User: My target is SsrA-binding protein from Chloroflexota, a partner of tmRNA in rescuing stalled ribosomes. Where does this 63-residue minibinder sit on it?

Target: MESKILASNKSAKRDFEILKYFEAGLSLLGPEVKSIRQGNISIRESYARIVNNEVFLFNCHIAITGKHQFNDIESKRSKKLLLNKKEITFLKKETQSKNLTLVPIKIYSKKHILKIEIGLARGKKKYEKRKVIIERERARESMRALKNNK

Starting binder: DEDFEFTEEEYQDLVDAMQEDLGIEGPPSEKLPKEEAQRLIQEVIEDYGPEYIRWLYNNLKYQ

Predicted structure:
Amino acid sequence: MESKILASNKSAKRDFEILKYFEAGLSLLGPEVKSIRQGNISIRESYARIVNNEVFLFNCHIAITGKHQFNDIESKRSKKLLLNKKEITFLKKETQSKNLTLVPIKIYSKKHILKIEIGLARGKKKYEKRKVIIERERARESMRALKNNK
Amino acid sequence: DEDFEFTEEEYQDLVDAMQEDLGIEGPPSEKLPKEEAQRLIQEVIEDYGPEYIRWLYNNLKYQ
């Protein structure tokens, strides 16, 4: 099985205990696909959240270059992760009932198809206080971003 | 049930990519009756949403 890593969240395993991994597609625009294949992507400081029974990736930076009709595409726009209904139901239950979080791990190319790996994770003890502050900011950011996406 | 307008070649490439991505066993798109391919696509749309199809198309188009 051939795969090529295009971006990785190197702090994820340092800061979190990853309990289970999930592979998902990403709802990307054409120019974003091209930019990611060129390596113009960072998932540092990105996070995933479940909103309205959909999983979204926030704060993922994709630099768009060139003359396209999408010249004004926001580099950090929210991106819907493509998971089946059974997976979304499971993740919703685990994050709500067990105080677990979704952590982006890596973005990679698998047979020319761009995929993201996310982890269902528990924060390690040294991360706990920062987690509360970070989660409050992320909740505000995700609600703001989704208002613009409708 | 929103569908895109695809050429026959695009349709075949899409179905093949979908089968590979989801691990669906079956004949290649060239030998798959069109009604079966459409049924498969609709099942995937119901499970993953129509954005899954757009995502595959963009991955195939923007290489």

Advisor: It covers a hydrophobic patch on the target's strands, around L26, L82 and I113, bordered by the positively charged R37, K80, K85, K111 and K115. All structures and binding effects here are computed, with none measured.

User: Binder E46 hydrogen-bonds through its backbone to target K85, E51 forms a salt bridge with target K80, and Y52 grazes target L82. What is the net effect of E46->D/E51->I/Y52->E?

Advisor: A large predicted loss against the start, with no reliable placement of the binder. Isoleucine cannot form the salt bridge, which may matter, but three mutations share the result.

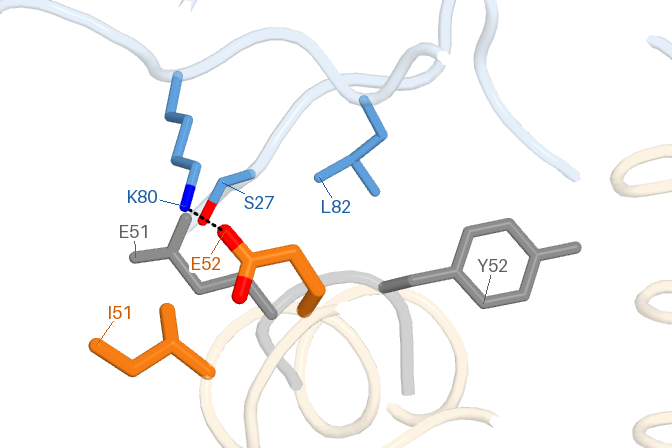
E51->I and Y52->E near target S27, K80 and L82, with old side chains gray, new ones orange and target residues blue. Throughout, dashed lines are the polar contacts of just the one model drawn; the discussion ignores those that don't recur across predictions.

User: Binder D47 rests against target N84 and hydrogen-bonds to the target's K85 backbone, while Q63 brushes target R37. Does D47->N/E51->F/Q63->H favour or disfavour binding?

Advisor: It is predicted to disfavour binding heavily, and the docking is uncertain. The variant removes two negative charges, including E51's again, which probably suits this lysine-rich surface poorly.

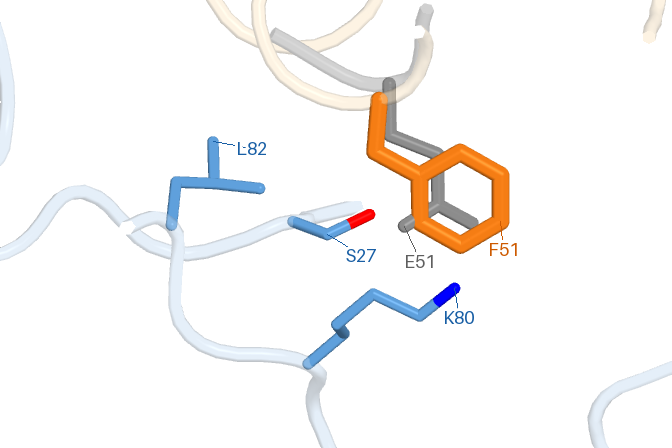
E51->F near target S27, K80 and L82.

User: Binder N58 hydrogen-bonds to the backbone of target L28. Does binding get better or worse with N58->I?

Advisor: Better, the model predicts, so this variant becomes the running best. I58 gives up the hydrogen bond and packs against target V33. A branched hydrocarbon beside valine plausibly buries enough nonpolar surface to repay that.

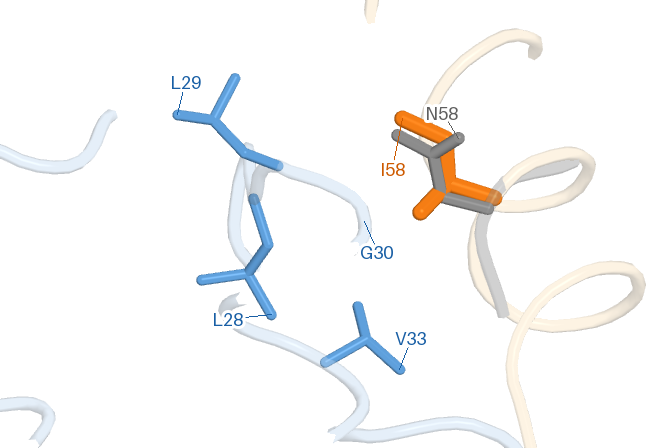
N58->I near target L28, L29, G30 and V33.

User: Binder E20 pairs with target K111, and E51 with target K80. Y62 lies against target G30, V33 and K34, its backbone bonding to target R37. What is the net effect of E20->G/E51->R/Y62->Q?

Advisor: A large computed loss, leaving no trustworthy pose. Two salt bridges become impossible, and arginine may repel target K80, though the individual costs are unknown.

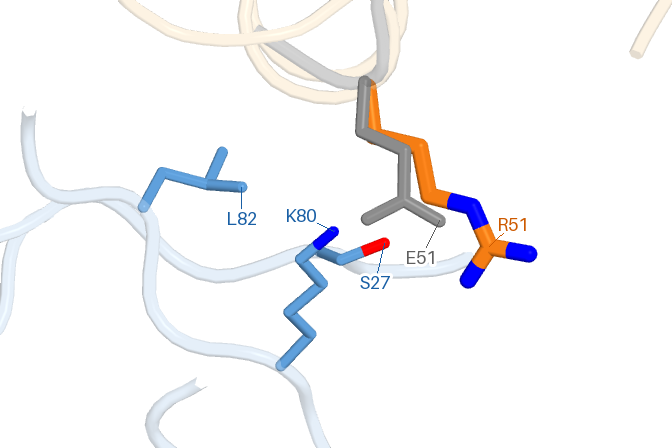
E51->R near target S27, K80 and L82, with the variant laid onto the earlier design's pose.

User: Binder L60 only skims target I113. Does changing it along with the partners of target N84 and K80, as D47->Q/E51->Y/L60->D, favour binding?

Advisor: It strongly disfavours predicted binding, and no convincing complex emerges. E51's charge is missing once more, but aspartate near a hydrophobic patch could also be costly.

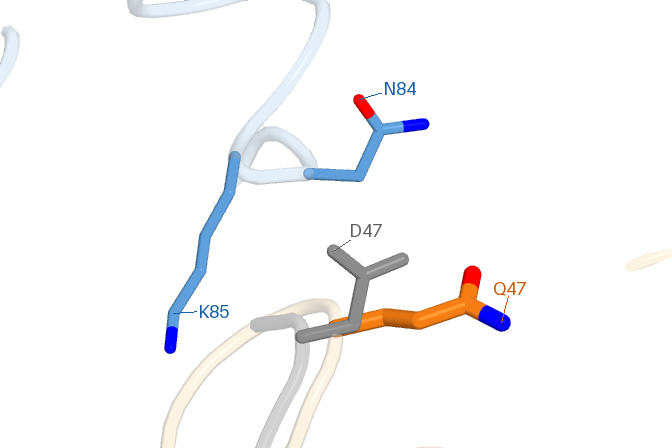
D47->Q near target N84 and K85.

User: Binder W55 covers target G25, L26, L82, I113 and K115, bonding to the L26 and L114 backbones. Y62 lies along the target's G30 helix, and Y11 has no lasting contact. Better or worse with Y11->F/W55->Y/Y62->N?

Advisor: Most likely better, by the prediction, and all three join I58 in the running best. Y55 keeps the bond to target L114 and most of the packing, but loses target K115 and the L26 bond. N62 keeps its predecessor's contacts, and F11 makes none. Binder L56 now meets target I113, while I58 leaves target V33. The smaller ring may let the helix settle differently, but no single mutation can take the credit.

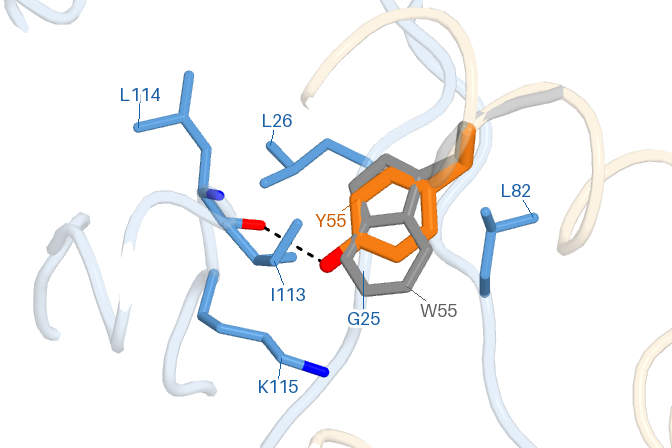
W55->Y near target G25, L26, L82, I113, L114 and K115.

User: Binder E46 bonds through its backbone to target K85. What is the net effect of E46->K?

Advisor: No net effect is predicted, so E46 stays. Lysine makes the same backbone bond, which probably explains why reversing the charge matters so little.

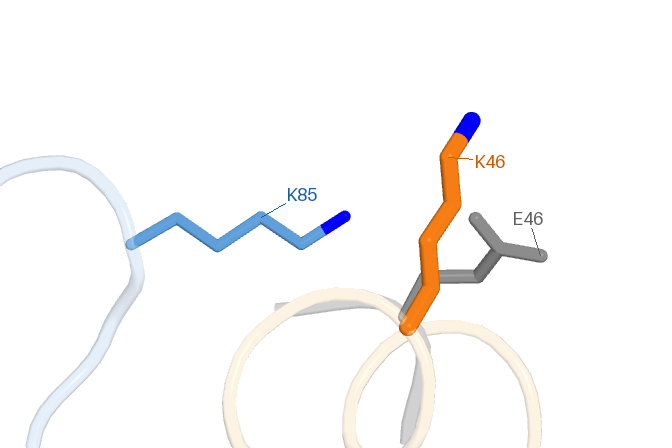
E46->K near target K85.

User: Binder Q12, in the first helix, has no persistent target contact. Does Q12->E favour or disfavour binding?

Advisor: Neither, in the model. E12 also makes no contact, so the added charge presumably sits too far from the target's lysines to help.

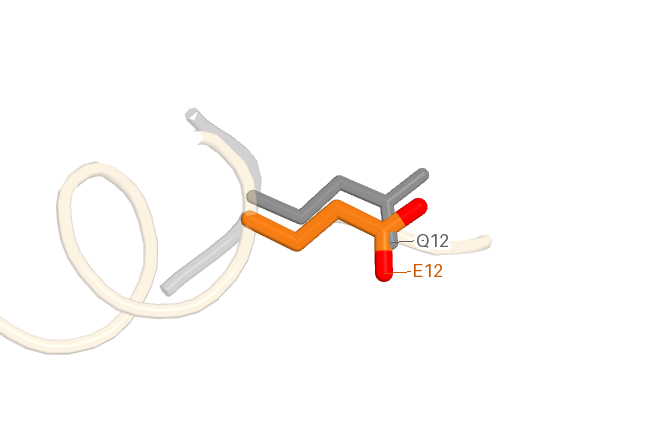
Q12->E, with no target residue close enough to draw.

User: Binder L56 packs against target I113, while Q19 and V44 are off the interface. Better or worse with Q19->E/V44->F/L56->I?

Advisor: Much worse, as predicted binding goes. I56 still touches target I113, and E19 and F44 make no contact, but binder D47 loses all its links to target N84 and K85. Bulky phenylalanine in the same helix might displace it, although that mutation is not isolated.

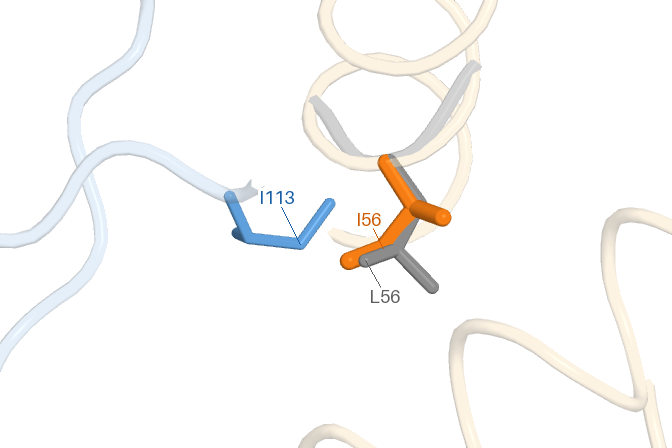
L56->I near target I113.

User: Binder loop residues G23 and E30 have no regular target contact, and E46 has its backbone bond. What is the net effect of G23->E/E30->P/E46->K?

Advisor: Essentially none is computed, and the running best stands. The loop positions stay clear, and K46 keeps the bond. Binder Y52 gains packing with target L82 and a hydrogen bond to target K115, while D47 loses target N84 and one K85 bond. These shifts may cancel.

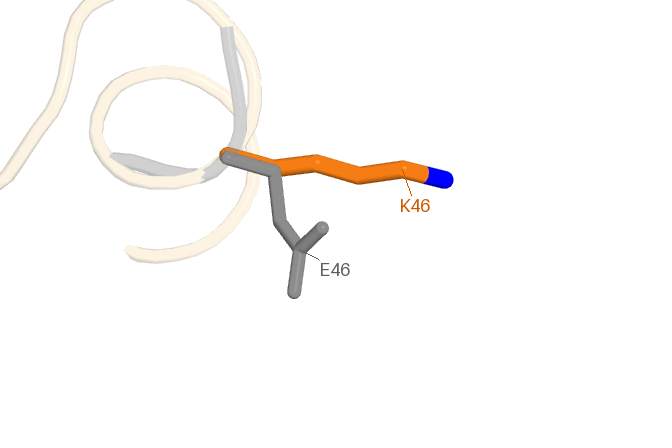
E46->K, with no target residue close enough to draw.

User: Binder F4, Q12 and P27 all lack stable target contacts. Does F4->Y/Q12->E/P27->E favour or disfavour binding?

Advisor: It is expected to do neither. None of the replacements engages the target, which suggests again that distant negative charge adds little.

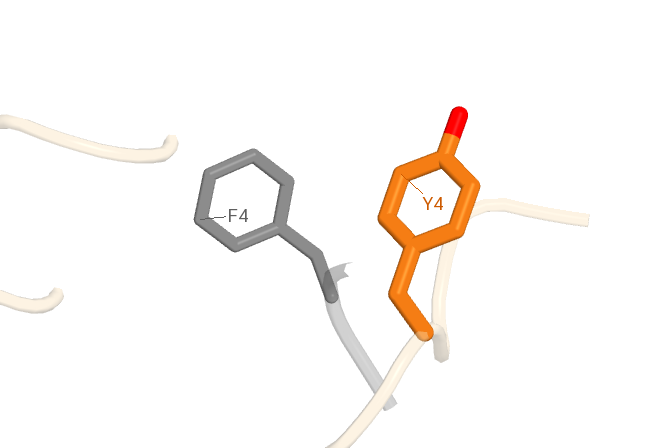
F4->Y, with no target residue close enough to draw.

User: Binder E5 and Q19 are also off the interface. Is binding better or worse when they change alongside E46, the backbone partner of target K85, in E5->I/Q19->E/E46->K?

Advisor: Worse, the prediction says. K46 keeps its bond and the others touch nothing, so the contacts offer no explanation. E46->K is neutral alone, which points to the other mutations or the combination.

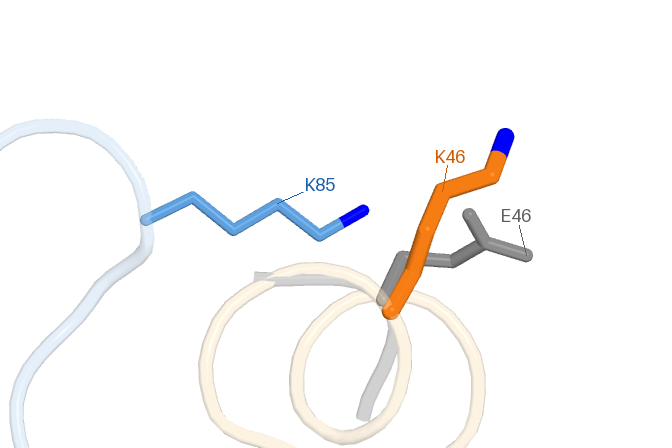
E46->K near target K85.

User: Binder E51 packs and pairs with target K80, Y55 fills the hydrophobic patch, and E46 bonds to target K85. What is the net effect of E46->Q/E51->D/Y55->W?

Advisor: A large modelled loss. Q46 keeps the backbone bond, and D51 keeps the salt bridge but loses the packing. W55 regains target K115 and the L26 bond, yet lacks tyrosine's bond to target L114. Aspartate's shorter reach or tryptophan's bulk could be responsible; keeping the charge at 51 does not by itself protect this variant.

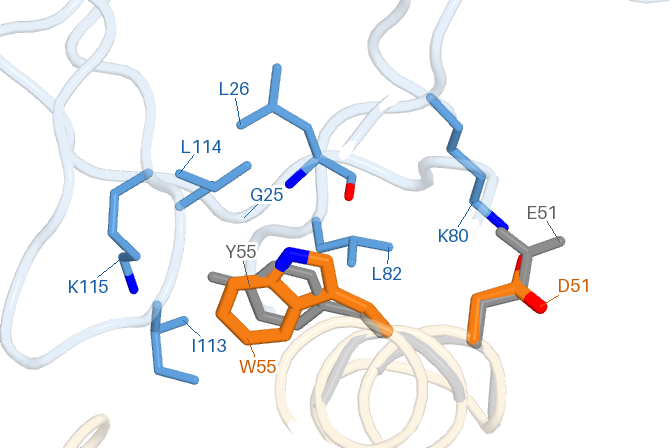
Y55->W and E51->D near target G25, L26, K80, L82, I113, L114 and K115.

User: Binder D47 touches target N84 and bonds to the target's K85 backbone through both its side chain and backbone. Does D47->Q alone favour or disfavour binding?

Advisor: Neither, as computed, and D47 stays. Q47 retains only the backbone-to-backbone bond, so the side-chain contacts appear dispensable here. That shifts suspicion in D47->Q/E51->Y/L60->D toward the other two mutations.

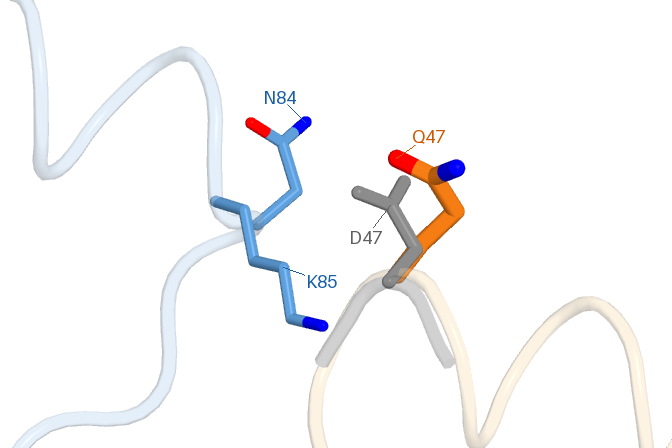
D47->Q near target N84 and K85.

User: Binder N59 packs against target I113 and bonds to the target's L114 backbone, while its own backbone bonds to target R37. E46 and D47 hold target K85. Better or worse with E46->V/D47->E/N59->R?

Advisor: Far worse, most likely, with no dependable predicted pose. Positions 46 and 47 tolerate other substitutions, so I suspect the long, positive arginine in a snug spot near target R37. Valine's poor fit to helices could also contribute.

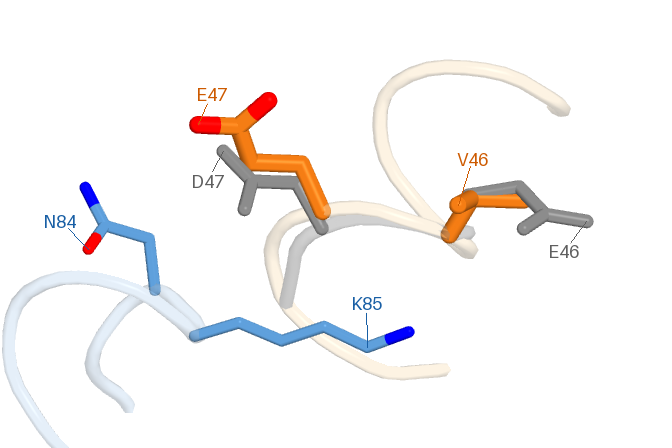
D47->E and E46->V near target N84 and K85, with the variant laid onto the earlier design's pose.

User: Binder E20 forms a salt bridge with target K111, D47 contacts target N84 and K85, and N59 links target R37, I113 and L114. What is the net effect of E20->K/D47->Q/N59->Q?

Advisor: A net loss in predicted binding. K20 still touches target K111 without the salt bridge, and Q47 keeps only its backbone bond. Q59 adds a bond to target R37 and packing with target L114, while binder Y52 picks up target L82 and K115. Placing lysine against lysine may outweigh those additions, though glutamine at 59 is not tested separately.

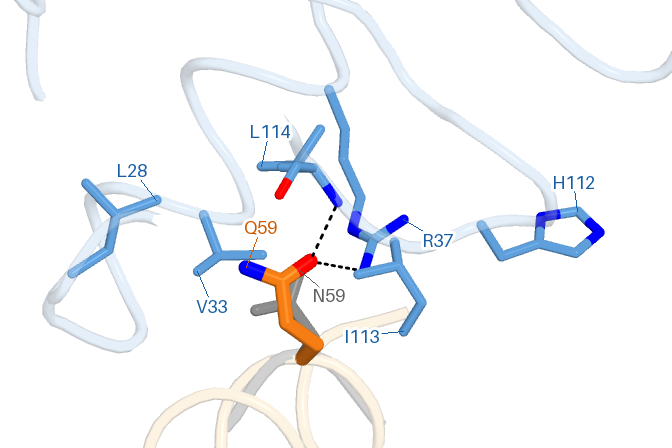
N59->Q near target L28, V33, R37, H112, I113 and L114.

User: Binder D21 pairs with target K115, Y48 packs against target L83 and N84, and Y52 just reaches target L82. Does D21->N/Y48->E/Y52->N favour or disfavour binding?

Advisor: It sharply disfavours modelled binding, and the binder finds no clear position. Losing a salt bridge and two aromatic rings together could weaken both the interface and the binder's fold.

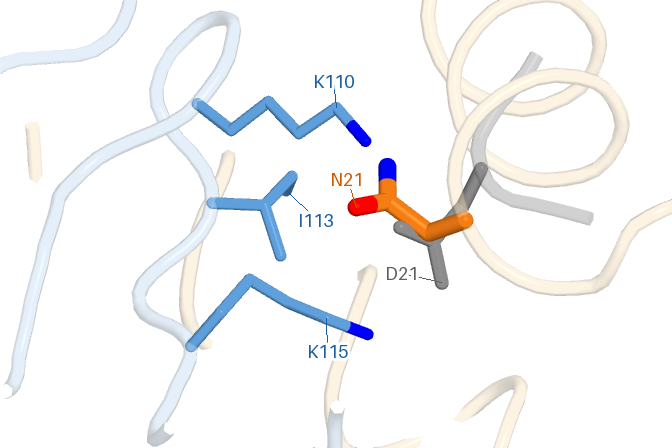
D21->N near target K110, I113 and K115.

User: Which design is best overall?

Advisor: The one carrying Y11->F/W55->Y/N58->I/Y62->N. Its predicted binding is far better than the start's, and its modelled interface is confident.

Final binder: DEDFEFTEEEFQDLVDAMQEDLGIEGPPSEKLPKEEAQRLIQEVIEDYGPEYIRYLYINLKNQ

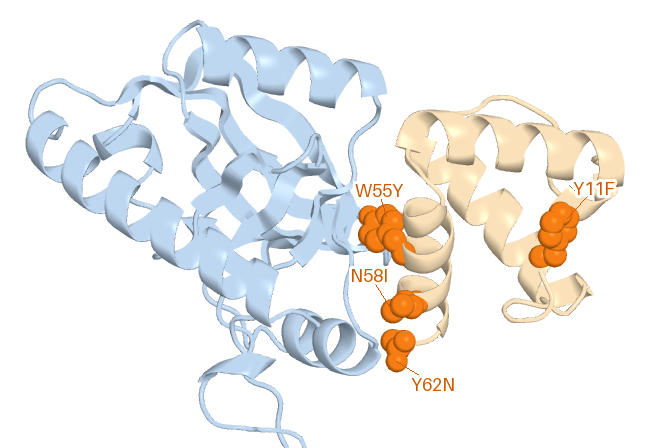
The whole final complex, with the target pale blue, the binder pale orange and side chains that differ from the start as orange spheres.

User: What does this target want from a binder?

Advisor: The predictions favour a hydrophobic centre with acidic edges. The binder's third helix supplies the centre: Y55 lies over target G25, L26, L82 and I113, L56 adds packing, and the small, polar N59 bonds to the target's L114 backbone. Isoleucine at 58 is the only individually isolated gain, though its contact with target V33 does not persist. N62 suffices against the target's G30 helix, and Y48 covers target L83 and N84.

At the edges, binder E20, D21 and E51 pair with target K111, K115 and K80. Every variant replacing one of them fares worse, though always alongside other mutations. Binder positions 46 and 47 seem to hold target K85 mainly through their backbones and allow some variety.

The predictions argue against removing or reversing those three acidic charges, and more tentatively against arginine at 59, bulk at 44 or stripping the aromatic rings at 48 and 52. Extra negative charge far from the site brings no predicted benefit.